Binder notes: a nanobody against a peptidyl-prolyl cis-trans isomerase

This site asks a binder to satisfy two kinds of surface at once. Much of it is greasy and aromatic: F42, W43, F53, V62, I63, W66, Y89 and F106 of the target lie together, with A95 and W96 on a nearby loop. Around them are polar or charged loop residues such as Q50, K51 and K61. A side chain that suits one area may be wasted, or harmful, a few residues away.

The target is a peptidyl-prolyl cis-trans isomerase, an enzyme that speeds the flipping of the peptide bond before proline; the sequence shown may be one domain of it. The binder is a nanobody of 124 residues. All structures and all changes in binding described here are a computer model's predictions; none has been observed in an experiment. Residues are numbered straight along each chain, not by an antibody scheme.

Target sequence: MATATFTKVVIKQGTGEPVQTGRSITVHALGQQLVDGKKVKFWSTKDPGQKAFTYQAGMGKVIRGWDDGCMTMRVGETAELTIPGKYGYPDGLSAWSIARNATLVFEIEILSQK

Starting nanobody, the first parent sequence: QVQLVESGGGLVQTGDSLRLSCAASGRTFSLQAMGWFRQAPGKERELVAAIYFSDGKTYYADFAKGRFTISRDNAKNMLYLRMSSLKPEDTAVYYCAANENPLFFEYARSIDYWGQGTQVTVSS

The predicted pose of the binder on its target:
Amino acid sequence: MATATFTKVVIKQGTGEPVQTGRSITVHALGQQLVDGKKVKFWSTKDPGQKAFTYQAGMGKVIRGWDDGCMTMRVGETAELTIPGKYGYPDGLSAWSIARNATLVFEIEILSQK
Amino acid sequence: QVQLVESGGGLVQTGDSLRLSCAASGRTFSLQAMGWFRQAPGKERELVAAIYFSDGKTYYADFAKGRFTISRDNAKNMLYLRMSSLKPEDTAVYYCAANENPLFFEYARSIDYWGQGTQVTVSS
């Protein structure tokens, strides 16, 4: 069986363009990891000193589960993406206390696409 | 705002060593990662090495492992890259990079602050 790179729960439907490979998208994001089944925040674009994040969609510029998940979204959409550790940071990321193979949960809002 | 100024590039021969320096100034207290990228002609910028401030851990691209060493002097806000056993393939503009958020630091499009770059040329 193939393991999905993400699962998705739509929080707010978007009415804009679908995200398209190669286009630059700008998002707000809340990053969490599951610790004993509970969401524990590690980062947000809305934290002090942070800003909305812009990247080229579908081009491997972010972790795989995020990239694949956002490719299913539309401008104006907010969704929660649950990403297995294999498609996130399988070795962890100590700077943000992301544990090895942690399941990641990102709430992502697509603000714009250029 | 953060300003990054690289120095130490130049023309060297195959097998030589070279140390690059990057001076950081401005609101440096907010930085959580720094590193080096390089860009050869006609290629995209690629990560060379990174250091994460919270725990001092380092990352090296495969081509850099065993040859390059990243280090930081926190008191002086200096980042260094010692390059040894240089090859013509290492010829590139080397850029100092810094982020307030270390997430996705390995991706050039995620970098908050860039230096102007310093040219390293390795002749046969």

In the starting model, CDR3 supplies most of the contact. Binder F104 sits among F53, V62, I63, W66 and Y89, L103 lies against F42, W43 and F106, and P102 meets W96. From CDR2, Y52 rests on A95.

1. The first mutant carries F104->Y in CDR3, which adds a hydroxyl to the ring that sits among target residues F53, V62, I63, W66 and Y89. The modelled interaction gets weaker, so the parent sequence stays. The model settles on no reliable placement for Y104. A likely reason is that the added polar group is poorly suited to such greasy surroundings.

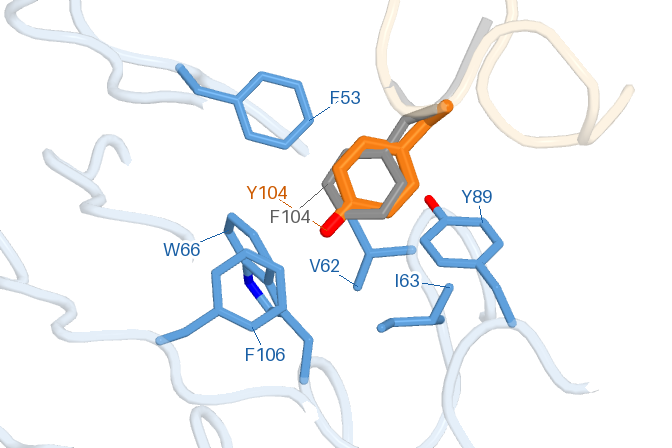
Close-up of F104->Y with target residues F53, V62, I63, W66, Y89 and F106; the old side chain is gray, the new one orange and the target blue. In every panel, a dashed line is a polar contact in that particular model; the text follows the consensus of the predictions, so the two can differ.

2. Three CDR3 swaps come together: L103->H, Y107->E and D112->Q. In the parent sequence, L103 lies against target F42, W43 and F106, Y107 only grazes V62 and I63, and D112 has no lasting contact. The combination is predicted to be damaging and is dropped. None of the three new side chains is placed reliably. Two of them put polar or charged groups near hydrophobic target residues, which may contribute, but the swaps cannot be judged separately.

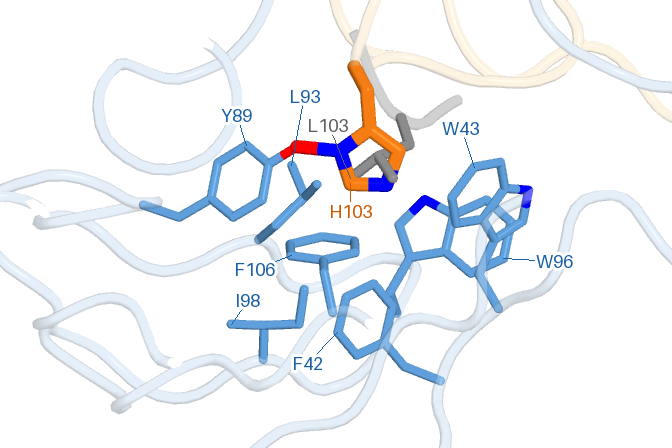
Close-up of L103->H with target residues F42, W43, Y89, L93, W96, I98 and F106.

3. Here L103->Q is the only swap. It replaces the leucine that touches target F42, W43 and F106 with a side chain of similar length that ends in a polar amide. Binding is predicted to weaken, and the parent sequence is unchanged. The model gives no dependable position for Q103. The amide probably pays a price for leaving water without a clear polar partner among these aromatic residues.

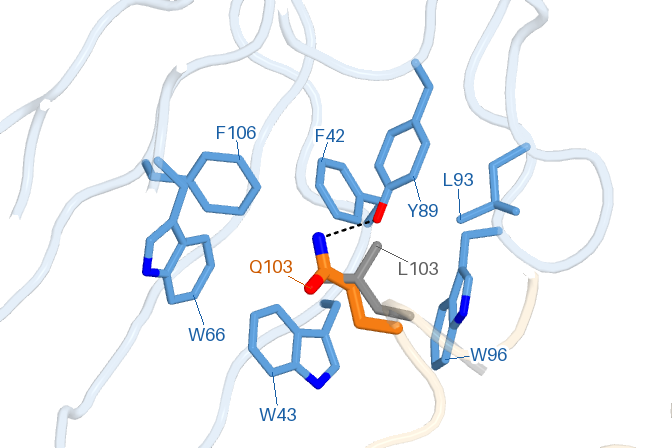
Close-up of L103->Q with target residues F42, W43, W66, Y89, L93, W96 and F106.

4. In CDR2, K57->S trades a long, charged side chain for a short, neutral one. K57 has no lasting contact with the target in the parent sequence. The swap is predicted to be tolerated, with binding about level, and it is not carried forward. S57 just grazes target S94 and A95. Elsewhere, L103 now reaches W96 and S110 rests on K61, while F104 loses Y89. Since K57 did little here, there was probably little to lose.

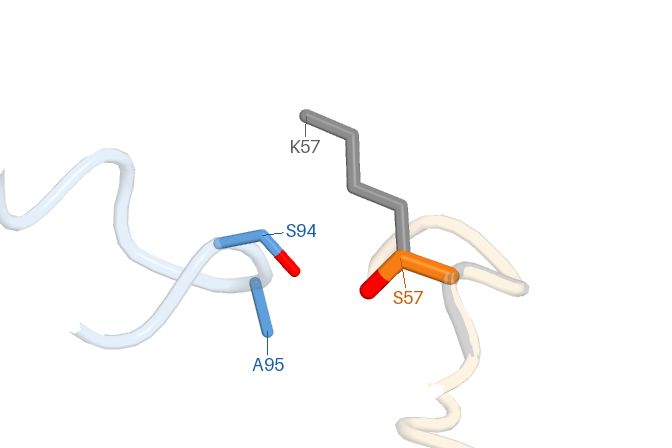
Close-up of K57->S with target residues S94 and A95, the old binder laid onto the new pose.

5. The next mutant has P102->E in CDR3. P102 rests against target W96, and the swap exchanges a compact, nonpolar residue for a longer, acidic one. This is predicted to be advantageous: the modelled interaction gets stronger, and E102 joins the parent sequence. It keeps the contact with W96 and adds a hydrogen bond to Q50, while neighbouring L103 also reaches W96. The gain plausibly comes from a polar group that proline's side chain lacks.

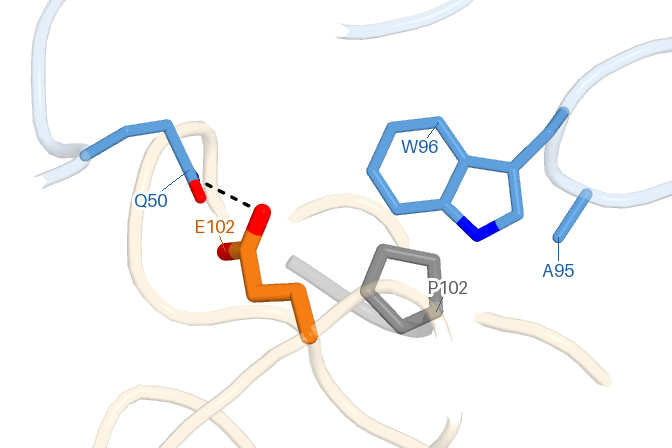
Close-up of P102->E with target residues Q50, A95 and W96.

6. S110->E acts near the end of CDR3, where the serine side chain hydrogen-bonds to the backbone of target K61. The swap brings a negative charge close to a positively charged lysine, but also a much larger side chain. The modelled interaction gets far weaker, and S110 is kept. E110 has no trustworthy placement in the model. Opposite charges evidently do not rescue the mutant in the prediction; the extra bulk may be the problem.

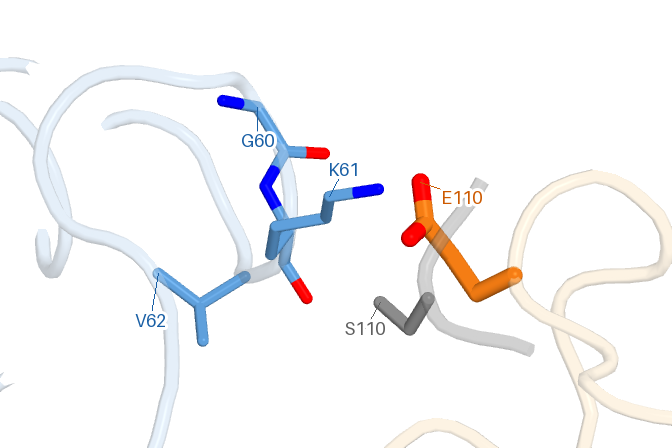
Close-up of S110->E with target residues G60, K61 and V62.

7. This mutant combines N101->F, L103->I and F104->H, all in CDR3. In the parent sequence N101 touches target F53; L103 contacts F42, W43, W96 and F106, with a backbone hydrogen bond to Y89; and F104 fills the space among F53, V62, I63, W66 and Y89. Together the swaps are predicted to be damaging, and none is retained. The model is unsure where all three new side chains go. Histidine is more polar than phenylalanine, which could hurt at 104, but the blame cannot be divided.

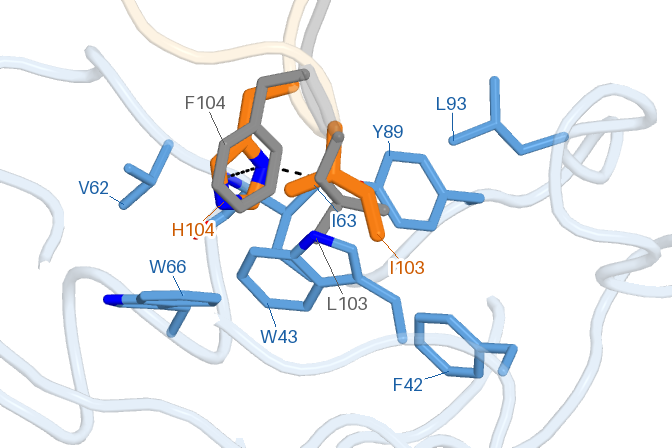
Close-up of L103->I and F104->H with target residues F42, W43, V62, I63, W66, Y89 and L93.

8. D55->L in CDR2 is paired with Y107->L and R109->E in CDR3. D55 has no lasting target contact, Y107 lies on V62 and I63, and R109 only skims G60 and K61. The modelled interaction gets stronger, and all three swaps enter the parent sequence. L55 now rests on A95 and W96, L107 keeps its tyrosine predecessor's contacts, and E109 still only skims G60 and K61. Binder Q32 also gains a hydrogen bond to the backbone of G49. Leucine's nonpolar side chain suits the surface at 55, though each swap's share of the gain is unknown.

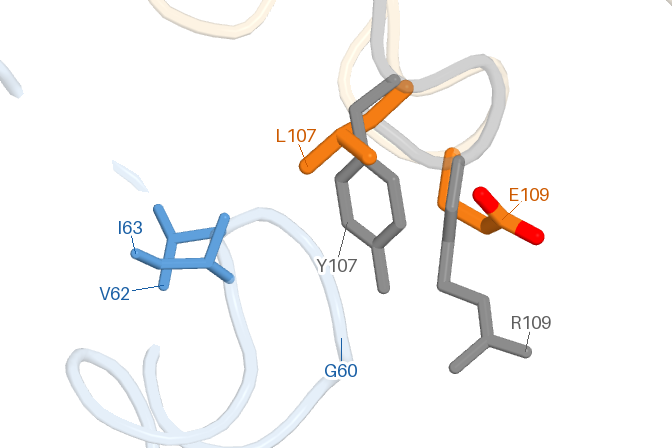
Close-up of Y107->L and R109->E with target residues G60, V62 and I63.

9. F104->S cuts the side chain among target F53, V62, I63 and W66 down to a small, polar one. A large loss of binding is predicted, and F104 stays in the parent sequence. S104 cannot be placed with any certainty. Serine is too small to replace the ring's hydrophobic contact, which is the probable cause.

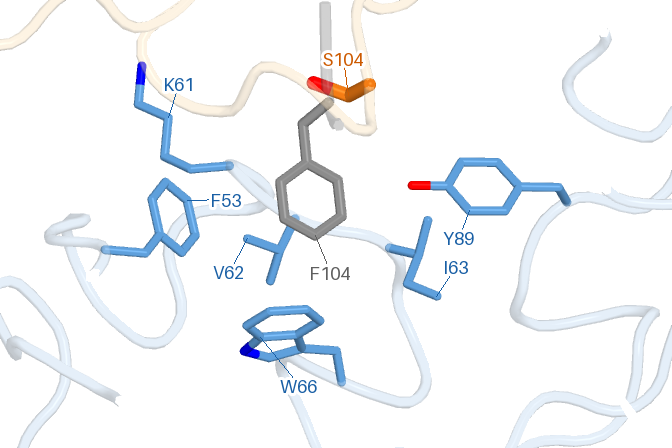
Close-up of F104->S with target residues F53, K61, V62, I63, W66 and Y89.

10. Three CDR3 swaps arrive at once: F104->I, E106->M and L107->E. F104 touches target F53, V62, I63 and W66, E106 lies on L93, and L107 covers V62 and I63. The mutant is predicted to be severely damaging, so the parent sequence carries on without it. No new side chain has a reliable position. Losing the ring at 104 and placing a charge at 107, beside hydrophobic residues, are both plausible causes, but the result does not separate them.

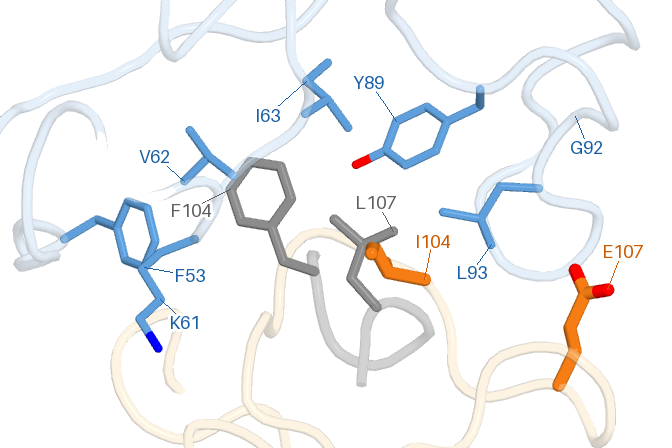
Close-up of F104->I and L107->E with target residues F53, K61, V62, I63, Y89, G92 and L93.

11. E106->N removes a negative charge from CDR3 while keeping a polar side chain; the glutamate rests on target L93. Predicted binding improves greatly, and N106 becomes part of the parent sequence. Its own contact is light, grazing Y89 and L93, while the backbone of S30 in CDR1 gains a hydrogen bond to K51. These contacts do not account for so large a gain. Relief from holding a charge against hydrophobic L93 may be part of it.

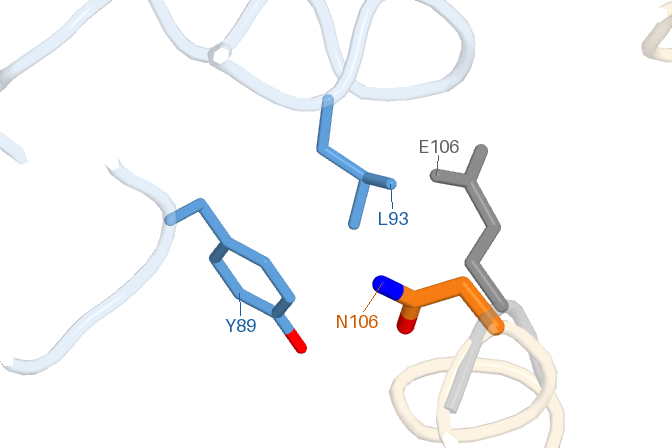
Close-up of E106->N with target residues Y89 and L93.

12. In CDR2, S54->I replaces a small polar residue, whose side chain hydrogen-bonds to the backbone of target G49, with a larger hydrophobic one. The swap is predicted to be advantageous and is carried forward. I54 lies across G49 and Q50. Q32 moves its hydrogen bond from the G49 backbone to Q50, and N106 now rests more firmly on L93. The broader contact made by isoleucine probably outweighs the lost hydrogen bond.

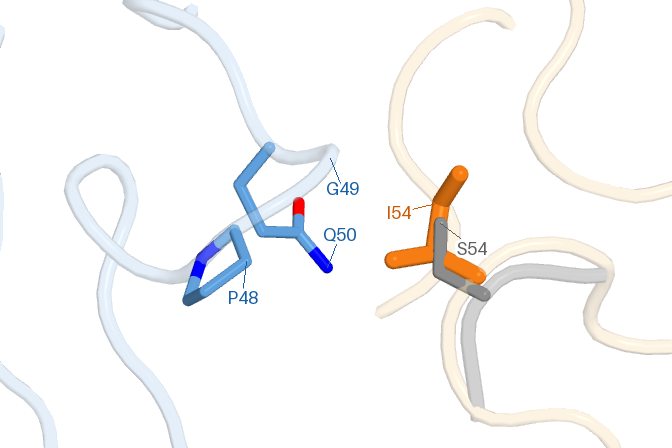
Close-up of S54->I with target residues P48, G49 and Q50.

13. L103->Y puts a larger, aromatic side chain where leucine meets target F42, W43, W96 and F106 and its backbone hydrogen-bonds to Y89. The modelled interaction gets much weaker, and L103 is kept. Y103 still touches F42, W43 and W96, and both packs against and hydrogen-bonds to Y89, but contact with F106 is gone. Elsewhere, F104 loses I63, K57 loses its hydrogen bond to the A95 backbone, and Q32 switches from Q50 to the G49 backbone. The larger side chain may disturb its neighbours, though the contacts do not fully explain the size of the loss.

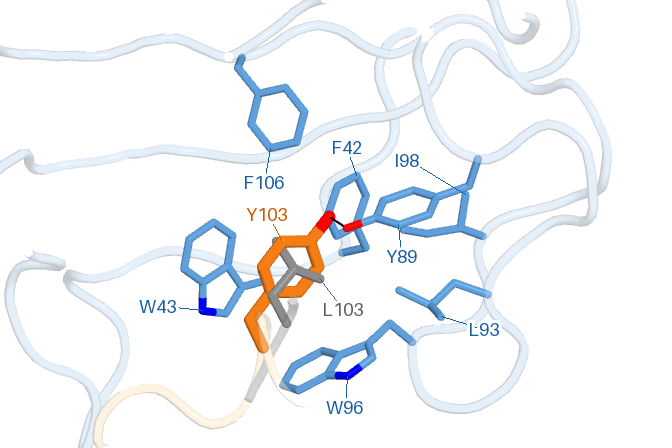
Close-up of L103->Y with target residues F42, W43, Y89, L93, W96, I98 and F106.

14. N101->V, in CDR3, exchanges a polar side chain resting on target F53 for a hydrophobic one. The mutant is predicted to be damaging, leaving N101 in place. V101 touches both K51 and F53, so its own contacts do not explain the loss. Other changes might: Y52 no longer reaches W96, L103 loses its backbone hydrogen bond to Y89, and Q32 shifts from Q50 to the G49 backbone.

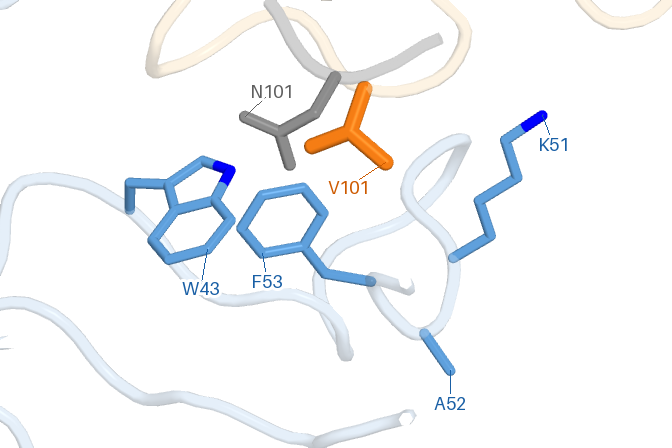
Close-up of N101->V with target residues W43, K51, A52 and F53.

15. Y52->L takes the aromatic ring from the CDR2 residue that lies on target A95 and W96, leaving a smaller hydrophobic side chain. A severe weakening is predicted, and Y52 remains. L52 only skims the same two residues. The smaller side chain probably covers too little of them.

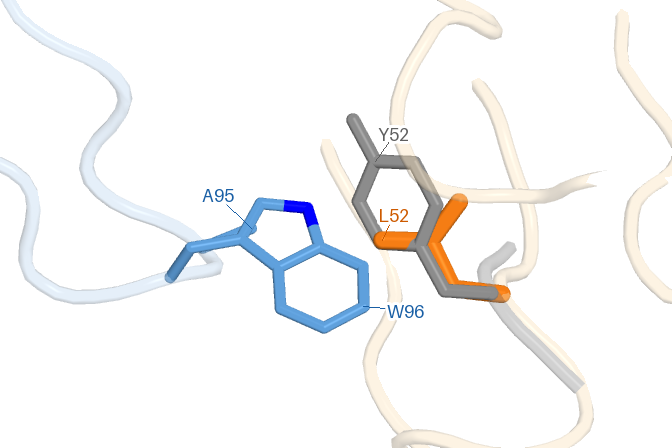
Close-up of Y52->L with target residues A95 and W96.

16. S110->V returns to the CDR3 serine that rests on target K61, replacing its hydroxyl with a bulkier hydrophobic group. The swap is predicted to be highly damaging, and the parent sequence stands. V110 still touches K61 and adds V62, so contacts alone do not explain the result. Valine's extra size or its missing hydroxyl could be to blame.

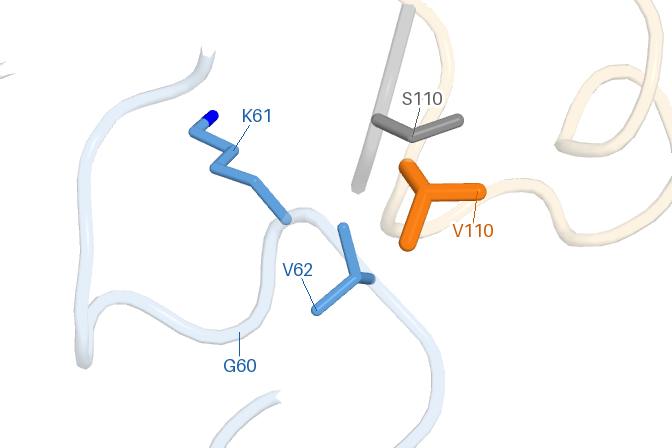
Close-up of S110->V with target residues G60, K61 and V62.

The overall best is therefore the parent sequence left by mutant 12. It carries S54->I, D55->L, P102->E, E106->N, Y107->L and R109->E, and its predicted binding is far stronger than that of the starting nanobody.

Final nanobody sequence: QVQLVESGGGLVQTGDSLRLSCAASGRTFSLQAMGWFRQAPGKERELVAAIYFILGKTYYADFAKGRFTISRDNAKNMLYLRMSSLKPEDTAVYYCAANENELFFNLAESIDYWGQGTQVTVSS

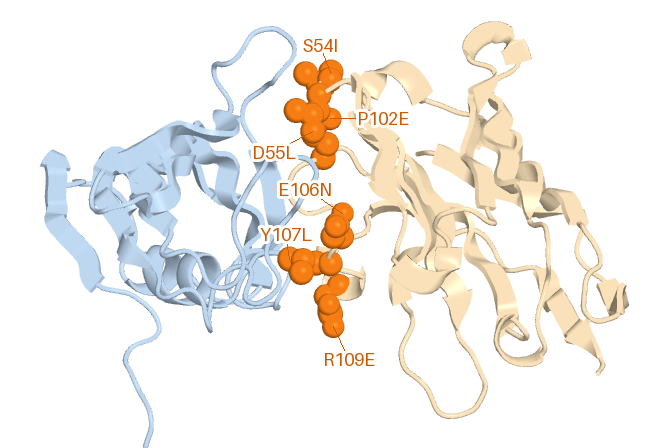
The whole final complex, target pale blue and binder pale orange, with the side chains that differ from the start as orange spheres.

What this target wants from a binder

The predictions favor a hydrophobic CDR3 core with particular shapes. Position 104 wants phenylalanine, set among F53, V62, I63, W66 and Y89: tyrosine and serine each lose alone, and histidine and isoleucine lose in company. Position 103 wants leucine against F42, W43, W96 and F106. Glutamine and tyrosine fail there alone, so neither similar length nor aromatic character is enough; histidine and isoleucine appear only in losing combinations.

Around W96, the model favors tyrosine at 52, and glutamate at 102, which also reaches Q50. Leucine at 55 adds contact with A95 and W96, but it arrived with leucine at 107 and glutamate at 109, so its own value is unproven. At 54, isoleucine is preferred to serine over G49 and Q50.

Some positions call for restraint. Serine at 110 looks best left alone beside K61, since both larger replacements lose heavily. Asparagine is favored over valine at 101 and over glutamate at 106. Lysine at 57 was dispensable in the starting nanobody, but that swap was not repeated in the final one, where K57 hydrogen-bonds to the A95 backbone.

What the predictions advise against is polarity at 103 or 104, extra bulk at 110, and loss of the ring at 52. Glutamate at 107, beside V62 and I63, is also suspect, though it was only seen alongside other swaps. A new contact is no guarantee either: valine at 101 and at 110 each gained one, and both mutants were still predicted to bind less well.